Mutating a minibinder against a winged helix-turn-helix domain

A tryptophan, the largest of the side chains, stands on a strand at the binding site of this target, a winged helix-turn-helix domain-containing protein from Pseudomonadaceae. Beside it lie helices and loops that mix nonpolar residues with arginines and glutamines. The binder is a 70-residue helical miniprotein. All structures and binding effects described here are predicted by computation, and none is measured in a laboratory.

Target sequence: MTRHSSTEQDRKMIEALREGPISTIEAAQNLDIVQPPNTIRRLRNRGFDIRTNWVWQATEPGRPPHRVAKYVLMREAS

Starting binder sequence: DTKKEIVKKYLEIVYRYRRRNRSSSSSNDDDDDDFFADIMAFAQNLLENPDDMSESMLRDIVEDNEDAID

Co-folded model of the target and the binder:
């Protein structure tokens, strides 16, 4: 019944980051994280060292490429 | 389409929030620019690829944004 608690979103995001880089789109689609940039901001405030890599996602010819944030866990929170 | 309308509402809310934060914040908030750049890219991707998300998920994104506004 609980929709999207911030505690659950933070937990799911950090667990996924431990397994590898994850994009905002992947977090939303696969983890039901409604605003991944907010989740990352909260994790950074808690001391996690998370780097943002920008990935240009190729789309169909004739469309401009999309810029997608991809997050990489560099260091656990102390 | 309904999905496109939902994403446009989200973008409008984010855009207004960014303008308000820039006006109220100290002039040295470059880290906040990265935060809003991430959000704008996320929103633009949703707008251009509406089939990536379900209508239910799009509504949840807007509702979460409404809860963040005091």
């Amino acid at each position: 019944m609980t929709r999207h608690s911030s505690t659950e979103q933070d937990r799911k995001m950090i667990e996924a980051l431990r397994e590898g880089p994850i994009s905002t789109i992947e977090a939303a689609q696969n983890l039901d994280i409604v605003q991944p940039p907010n989740t990352i901001r909260r994790l950074r405030n808690r001391g996690f060292d998370i780097r943002t890599n920008w990935v240009w996602q190729a789309t169909e010819p004739g469309r401009p490429p999309h810029r997608v944030a991809k997050y990489v866990l560099m260091r656990e929170a102390s | 389409d309904t999905k496109k309308e939902i994403v446009k509402k989200y973008l409008e809310i984010v855009y207004r929030y960014r303008r308000r934060n820039r006006s109220s914040s100290s002039s040295n908030d470059d880290d906040d620019d990265d935060f809003f750049a991430d959000i704008m890219a996320f929103a633009q991707n949703l707008l251009e690829n509406p089939d990536d998300m379900s209508e239910s998920m799009l509504r949840d994104i807007v509702e979460d944004n409404e809860d963040a506004i005091d």

At the start, the binder's second helix lays F35 against target P37, N38 and R41, and F42 against target T24, I25, A28 and P36. Binder A37 and A41 meet the tryptophan, W54, while the third helix covers target V34. Each round mutates the best design so far, called the template.

Round 1. Binder E48, in the second helix, rests against target H66. It is through E48→D that the binder is modified, and its predicted affinity holds steady. The aspartate hydrogen-bonds to H66 and forms a salt bridge with target R63. Such exposed interactions compete with water, which may explain why they add little. The template is unchanged.

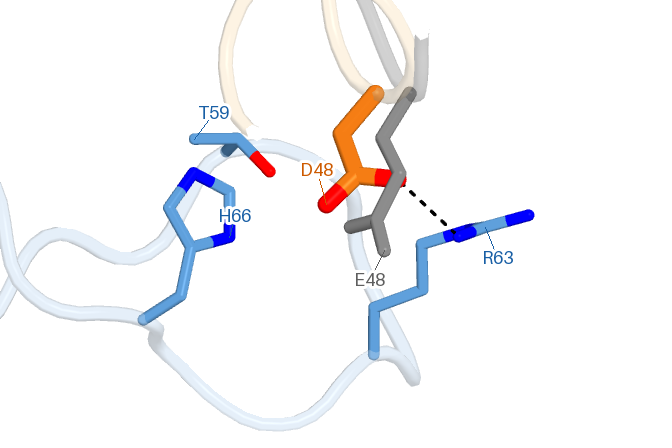
E48→D near target T59, R63 and H66, with the old side chain in gray, the new one in orange and target residues in blue. Only one of the repeated predictions is pictured each time, with dashes for its possible hydrogen bonds; only those that persist from model to model count as bonds in the text.

Round 2. Binder D38, in the second helix, touches target P37 and W54 and hydrogen-bonds to Y71. In the event of D38→S, affinity will probably increase. Serine keeps the contacts with P37 and Y71 but leaves W54, while binder D34 gains a salt bridge to target R44 and a hydrogen bond to T52. A small hydroxyl is plausibly cheaper than a carboxylate to bury beside these rings. S38 enters the template.

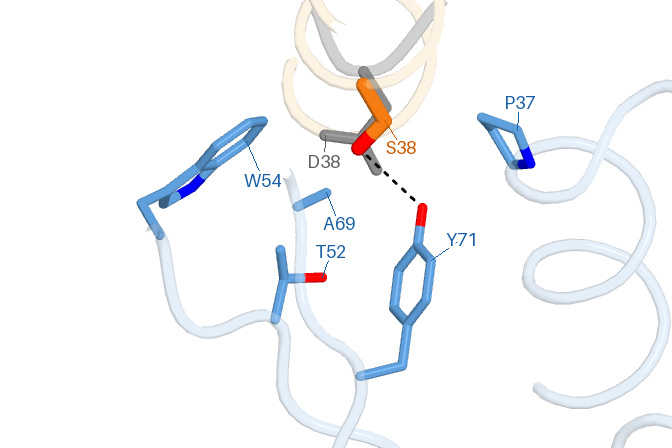
D38→S among target P37, T52, W54 and Y71.

Round 3. D34→E and I39→E alter the second helix, where D34 engages target R44 and T52, and I39 leans on target Q35 and P37. The computed binding verdict is steady. E34 keeps the same partners and E39 retains only P37, while binder S38 trades its bond to target Y71 for contact with W54. The longer acid apparently serves at position 34 as well, but neither mutation is retained.

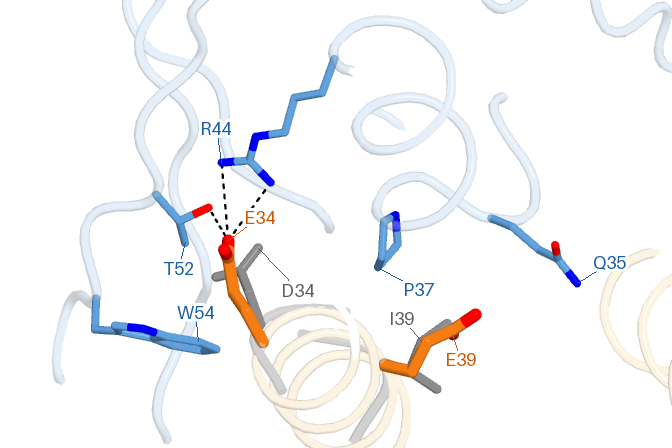
D34→E and I39→E with target Q35, P37, R44, T52 and W54.

Round 4. I39→S shortens the binder side chain that meets target Q35 and P37. Predicted affinity stays about level, and the template stands. Serine only grazes those residues, and binder M53 loses touch with target Q29. The isoleucine's bulk seems to contribute little.

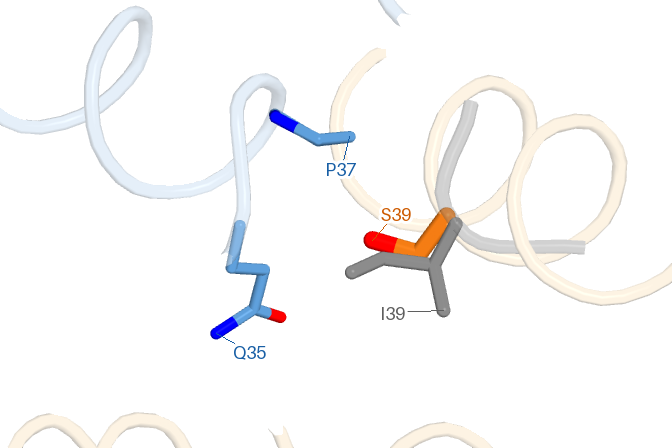
I39→S beside target Q35 and P37.

Round 5. N45→F replaces a second-helix residue that touches target I25 and hydrogen-bonds to H66, and M57→H replaces a third-helix residue lying on target A28, D32 and V34. Affinity is expected to increase. F45 gives up the hydrogen bond but offers I25 a nonpolar ring. H57 keeps the methionine's contacts and hydrogen-bonds to the backbone of target I33 and V34, and binder Y10 gains a bond to target Q35. Either mutation could account for the gain, and both join the template.

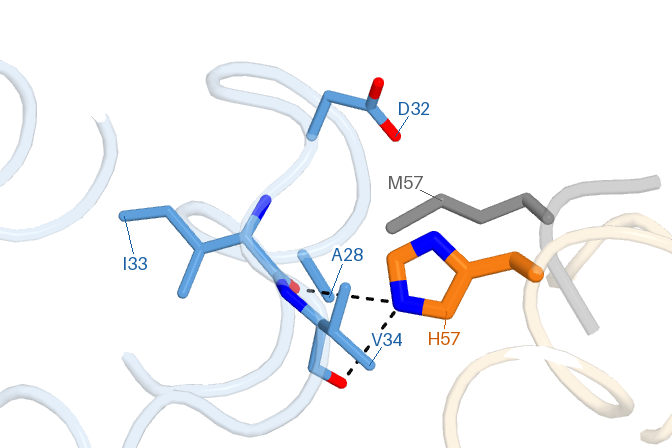
M57→H against target A28, D32, I33 and V34.

Round 6. Binder N49, in the loop after the second helix, brushes target H66. The predicted verdict on N49→E is weaker binding. Glutamate finds no lasting partner, and binder D52 loses its backbone hydrogen bond to target Q29. Binder D60 and D64 also lose their links to target H4 and V34, respectively. Another charge in an already acidic stretch may unsettle the loop and the helix beyond it. N49 stays.

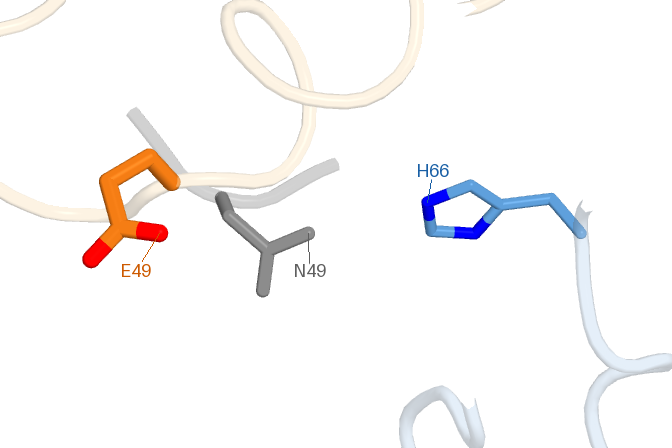
N49→E near target H66.

Round 7. I39→S returns, in a template where the isoleucine touches only target P37. Modelled affinity rises, and S39 is kept. Serine still meets P37, while binder Y10 loses its hydrogen bond to target Q35. These contacts do not explain the gain, but comparison with round 4 suggests that a mutation's effect depends on the surrounding sequence.

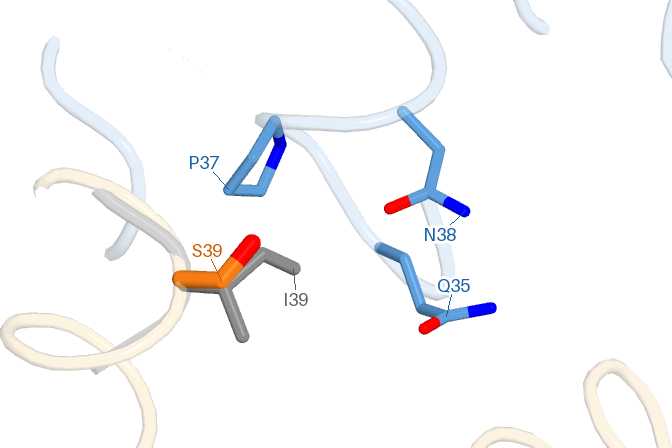
I39→S with target Q35, P37 and N38.

Round 8. N49→E is paired with N65→M, at a third-helix position that hydrogen-bonds to target Q35. Affinity will probably decrease, so both are dropped. E49 now hydrogen-bonds to target T59, and M65 lies against Q35. However, the bond from binder D52 to target Q29 disappears again, and binder M53 leaves target A28. The resemblance to round 6 points toward E49, although the pair is not separated here.

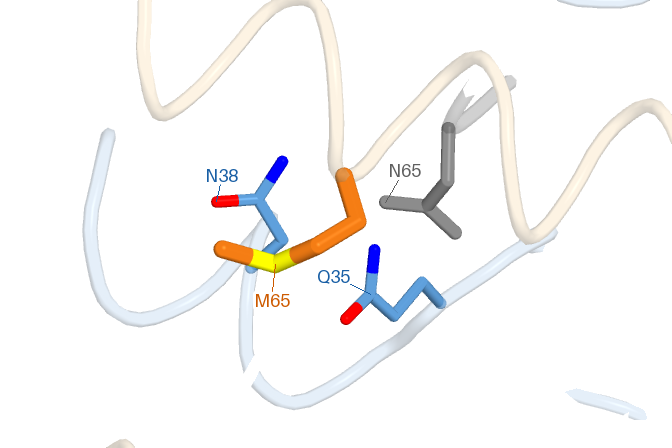
N65→M beside target Q35 and N38.

Round 9. A68→V enlarges a residue near the end of the binder's third helix that has no stable contact with the target. Computed binding is unchanged, as is the template. Valine finds no partner either, probably being too distant to matter, though binder D60 now touches target H4.

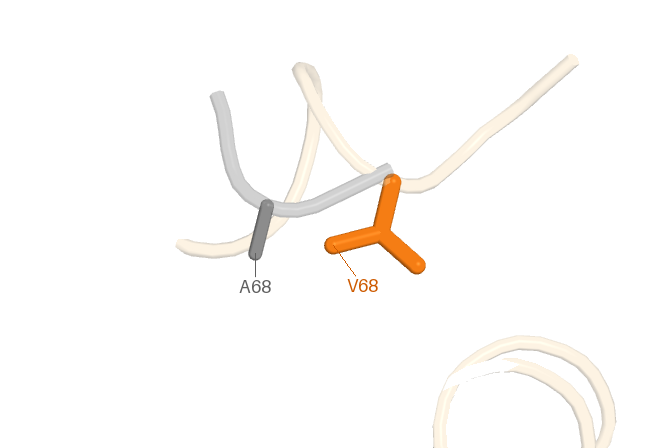
A68→V, with no target residue close enough to be drawn.

Round 10. D34→E is combined with F42→K in the second helix, where D34 bonds to target R44 and T52, and F42 covers target T24, A28 and P36. Predicted affinity falls sharply, and both are discarded. The variant cannot be placed on the target with confidence, so its contacts are unknown. Since E34 is tolerated in round 3, the likelier cause is the lysine, which would bring a charge to a largely nonpolar patch.

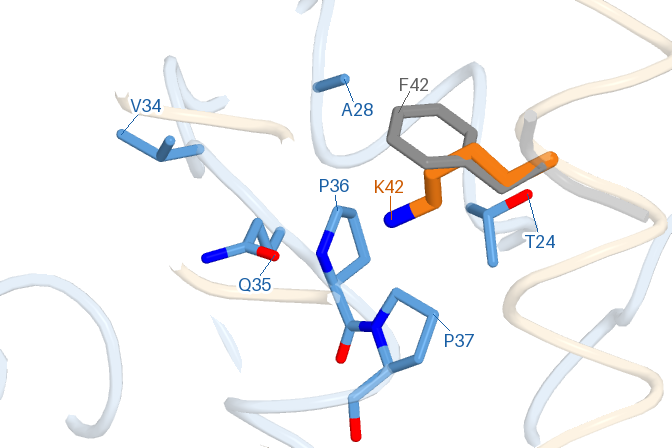
F42→K, with the variant superimposed on the template's pose, near target T24, A28, V34, P36 and P37.

Round 11. Q44→E alters a second-helix residue with no regular target partner, and N65→M again replaces the amide bonded to target Q35. Affinity is expected to increase, and both are carried forward. E44 reaches target H66, while M65 and binder Y10 rest against Q35, with Y10 regaining its hydrogen bond. Binder F42 adds target P37, although binder Y17 loses a bond to target R41. Closer packing around Q35 may help, but neither mutation is tested alone.

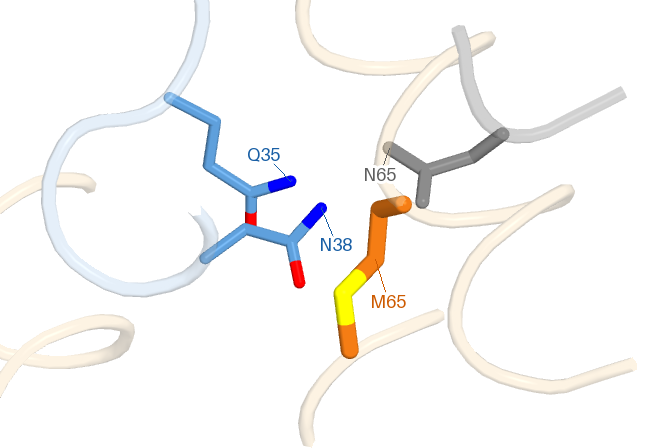
N65→M next to target Q35 and N38.

Round 12. F35→I changes the second-helix ring on target P37, N38 and R41, while D64→E lengthens a third-helix acid that touches target V34 and hydrogen-bonds to Q35 and N38. The computed verdict is poorer binding, and the template stands. I35 reaches target I40 but leaves N38, E64 loses its bond to N38, and binder F42 slips off P37. Both mutations withdraw from N38, so either may contribute.

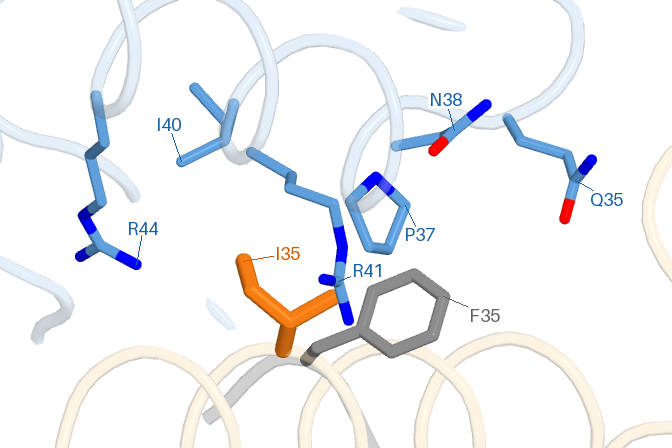
F35→I among target P37, N38, I40 and R41.

Round 13. E48→D revisits a residue now only skimming target T59, R63 and H66, and D60→L replaces a third-helix acid lying on target V34. Modelled affinity rises, and both enter the template. D48 hydrogen-bonds to H66 and makes a backbone hydrogen bond with R63, L60 spans target H4 and V34, and binder F45 and N49 settle against T59. Leucine is a natural neighbour for valine, but the neutral result for D48 in round 1 comes from a different template, so the credit cannot be divided.

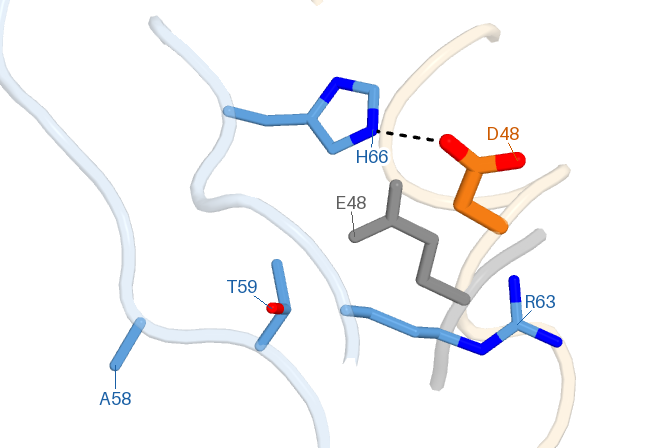
E48→D with target A58, T59, R63 and H66.

Round 14. N49→E is applied to a loop whose asparagine now rests on target T59. Affinity will probably decrease steeply, so N49 remains. Glutamate leaves T59 and only brushes target R63 and H66. Binder F45 also leaves T59, M53 leaves target A28, and D52 again loses target Q29. That bond fails in every E49 variant, suggesting that glutamate displaces the loop, perhaps through repulsion from nearby acids such as target E60.

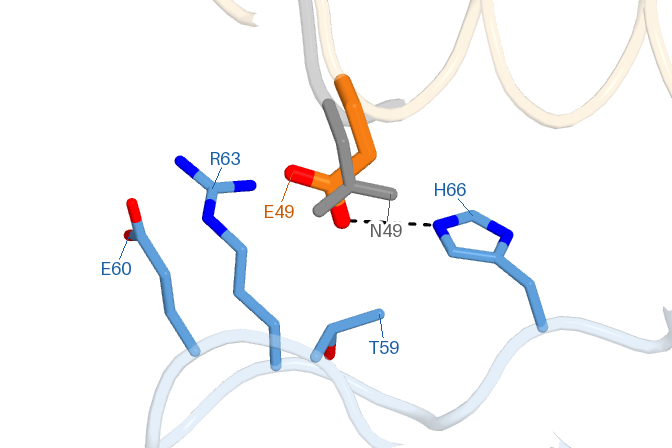
N49→E near target T59, E60, R63 and H66.

Round 15. Binder A68 now lies at the fringe of target N38 and R41. For A68→V, the predicted verdict is steady. Valine makes the same glancing contact, so its extra bulk appears to go unused, and the template keeps alanine.

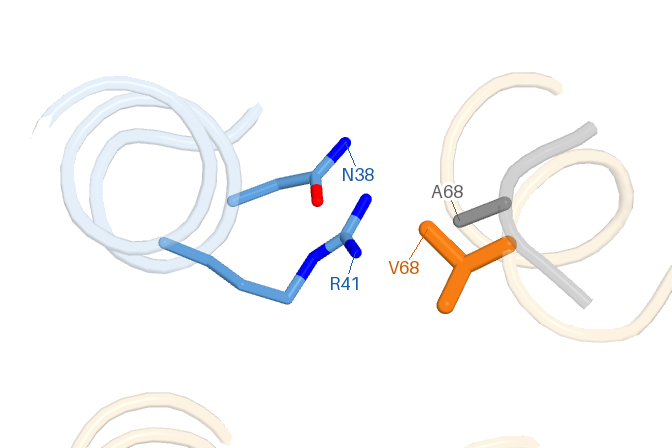
A68→V near target N38 and R41.

Round 16. Y10→F removes the first-helix hydroxyl bonded to target Q35, and L60→I reshapes the side chain on target H4 and V34. Predicted affinity falls markedly, and neither is kept. F10 touches Q35 without a hydrogen bond, and I60 retains only V34. Binder F45, D52 and M53 lose target Q57, Q29 and A28, respectively. The missing hydroxyl may matter, although round 7 improves despite losing that bond. Isoleucine, branched close to the backbone, may also sit less well in the helix.

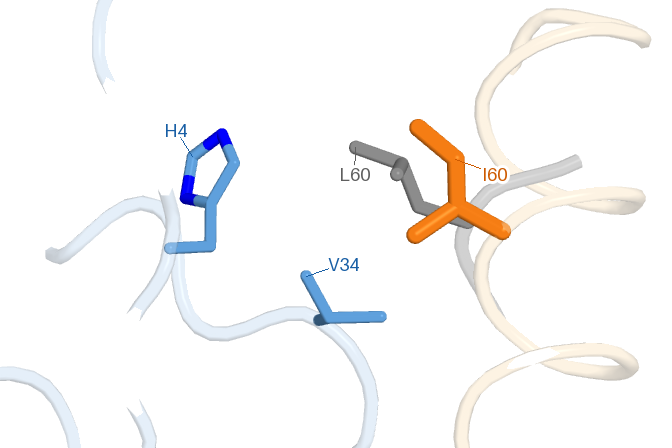
L60→I beside target H4 and V34.

Round 17. Binder D52, in the loop, makes a backbone hydrogen bond with target Q29 and lies near the like charge of target E60. In the event of D52→S, affinity will probably stay put. Serine keeps the bond and removes that charge pairing, while binder M53 gains contact with Q29. The backbone seems to matter more here than the side chain, and the template retains D52.

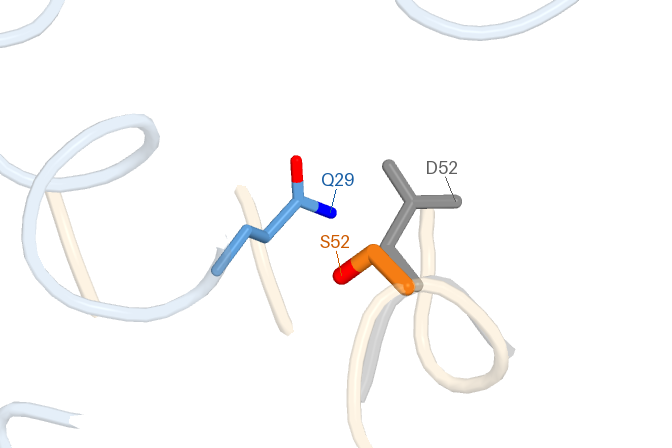
D52→S beside target Q29.

The best design is the template from round 13, carrying D38→S, I39→S, Q44→E, N45→F, E48→D, M57→H, D60→L and N65→M. Its predicted binding is far stronger than that of the start, and its interface is modelled with confidence.

Final binder sequence: DTKKEIVKKYLEIVYRYRRRNRSSSSSNDDDDDDFFASSMAFAEFLLDNPDDMSESHLRLIVEDMEDAID

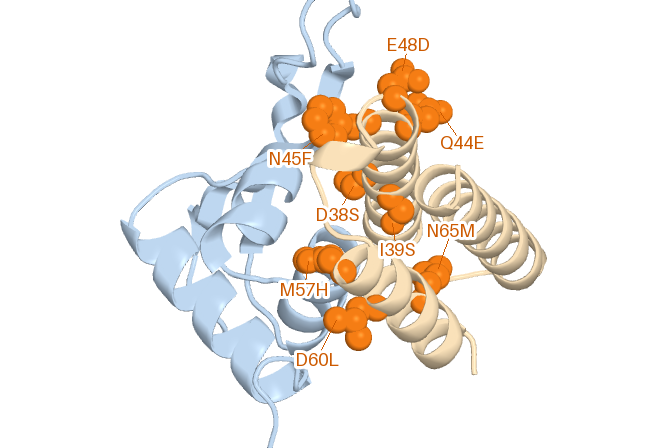
The final complex, with the target in pale blue, the binder in pale orange and the side chains that differ from the start as orange spheres.

For this target, the predictions favor aromatic rings along the binder's second helix: F42 over target A28, P36 and P37, F35 against P37, N38 and R41, and F45 on I25 and T59. Between them, small residues appear to suit, with serine at 38 bonding to target Y71 and serine at 39. The alanines beside target W54 remain untested. An acid at 34 pairs with target R44, and D48 bonds to target H66. On the third helix, the favored design places H57 against the backbone of target I33 and V34, L60 on V34, and D64 and M65 around Q35, which binder Y10 also reaches. Many of these preferences rest on paired mutations and are therefore tentative.

The predictions argue most clearly against glutamate at binder position 49, and more cautiously against lysine at 42 and the pairs F35→I with D64→E and Y10→F with L60→I. Valine at 68 and serine at 52 make little predicted difference, whereas the loop's backbone bond to target Q29 appears worth preserving.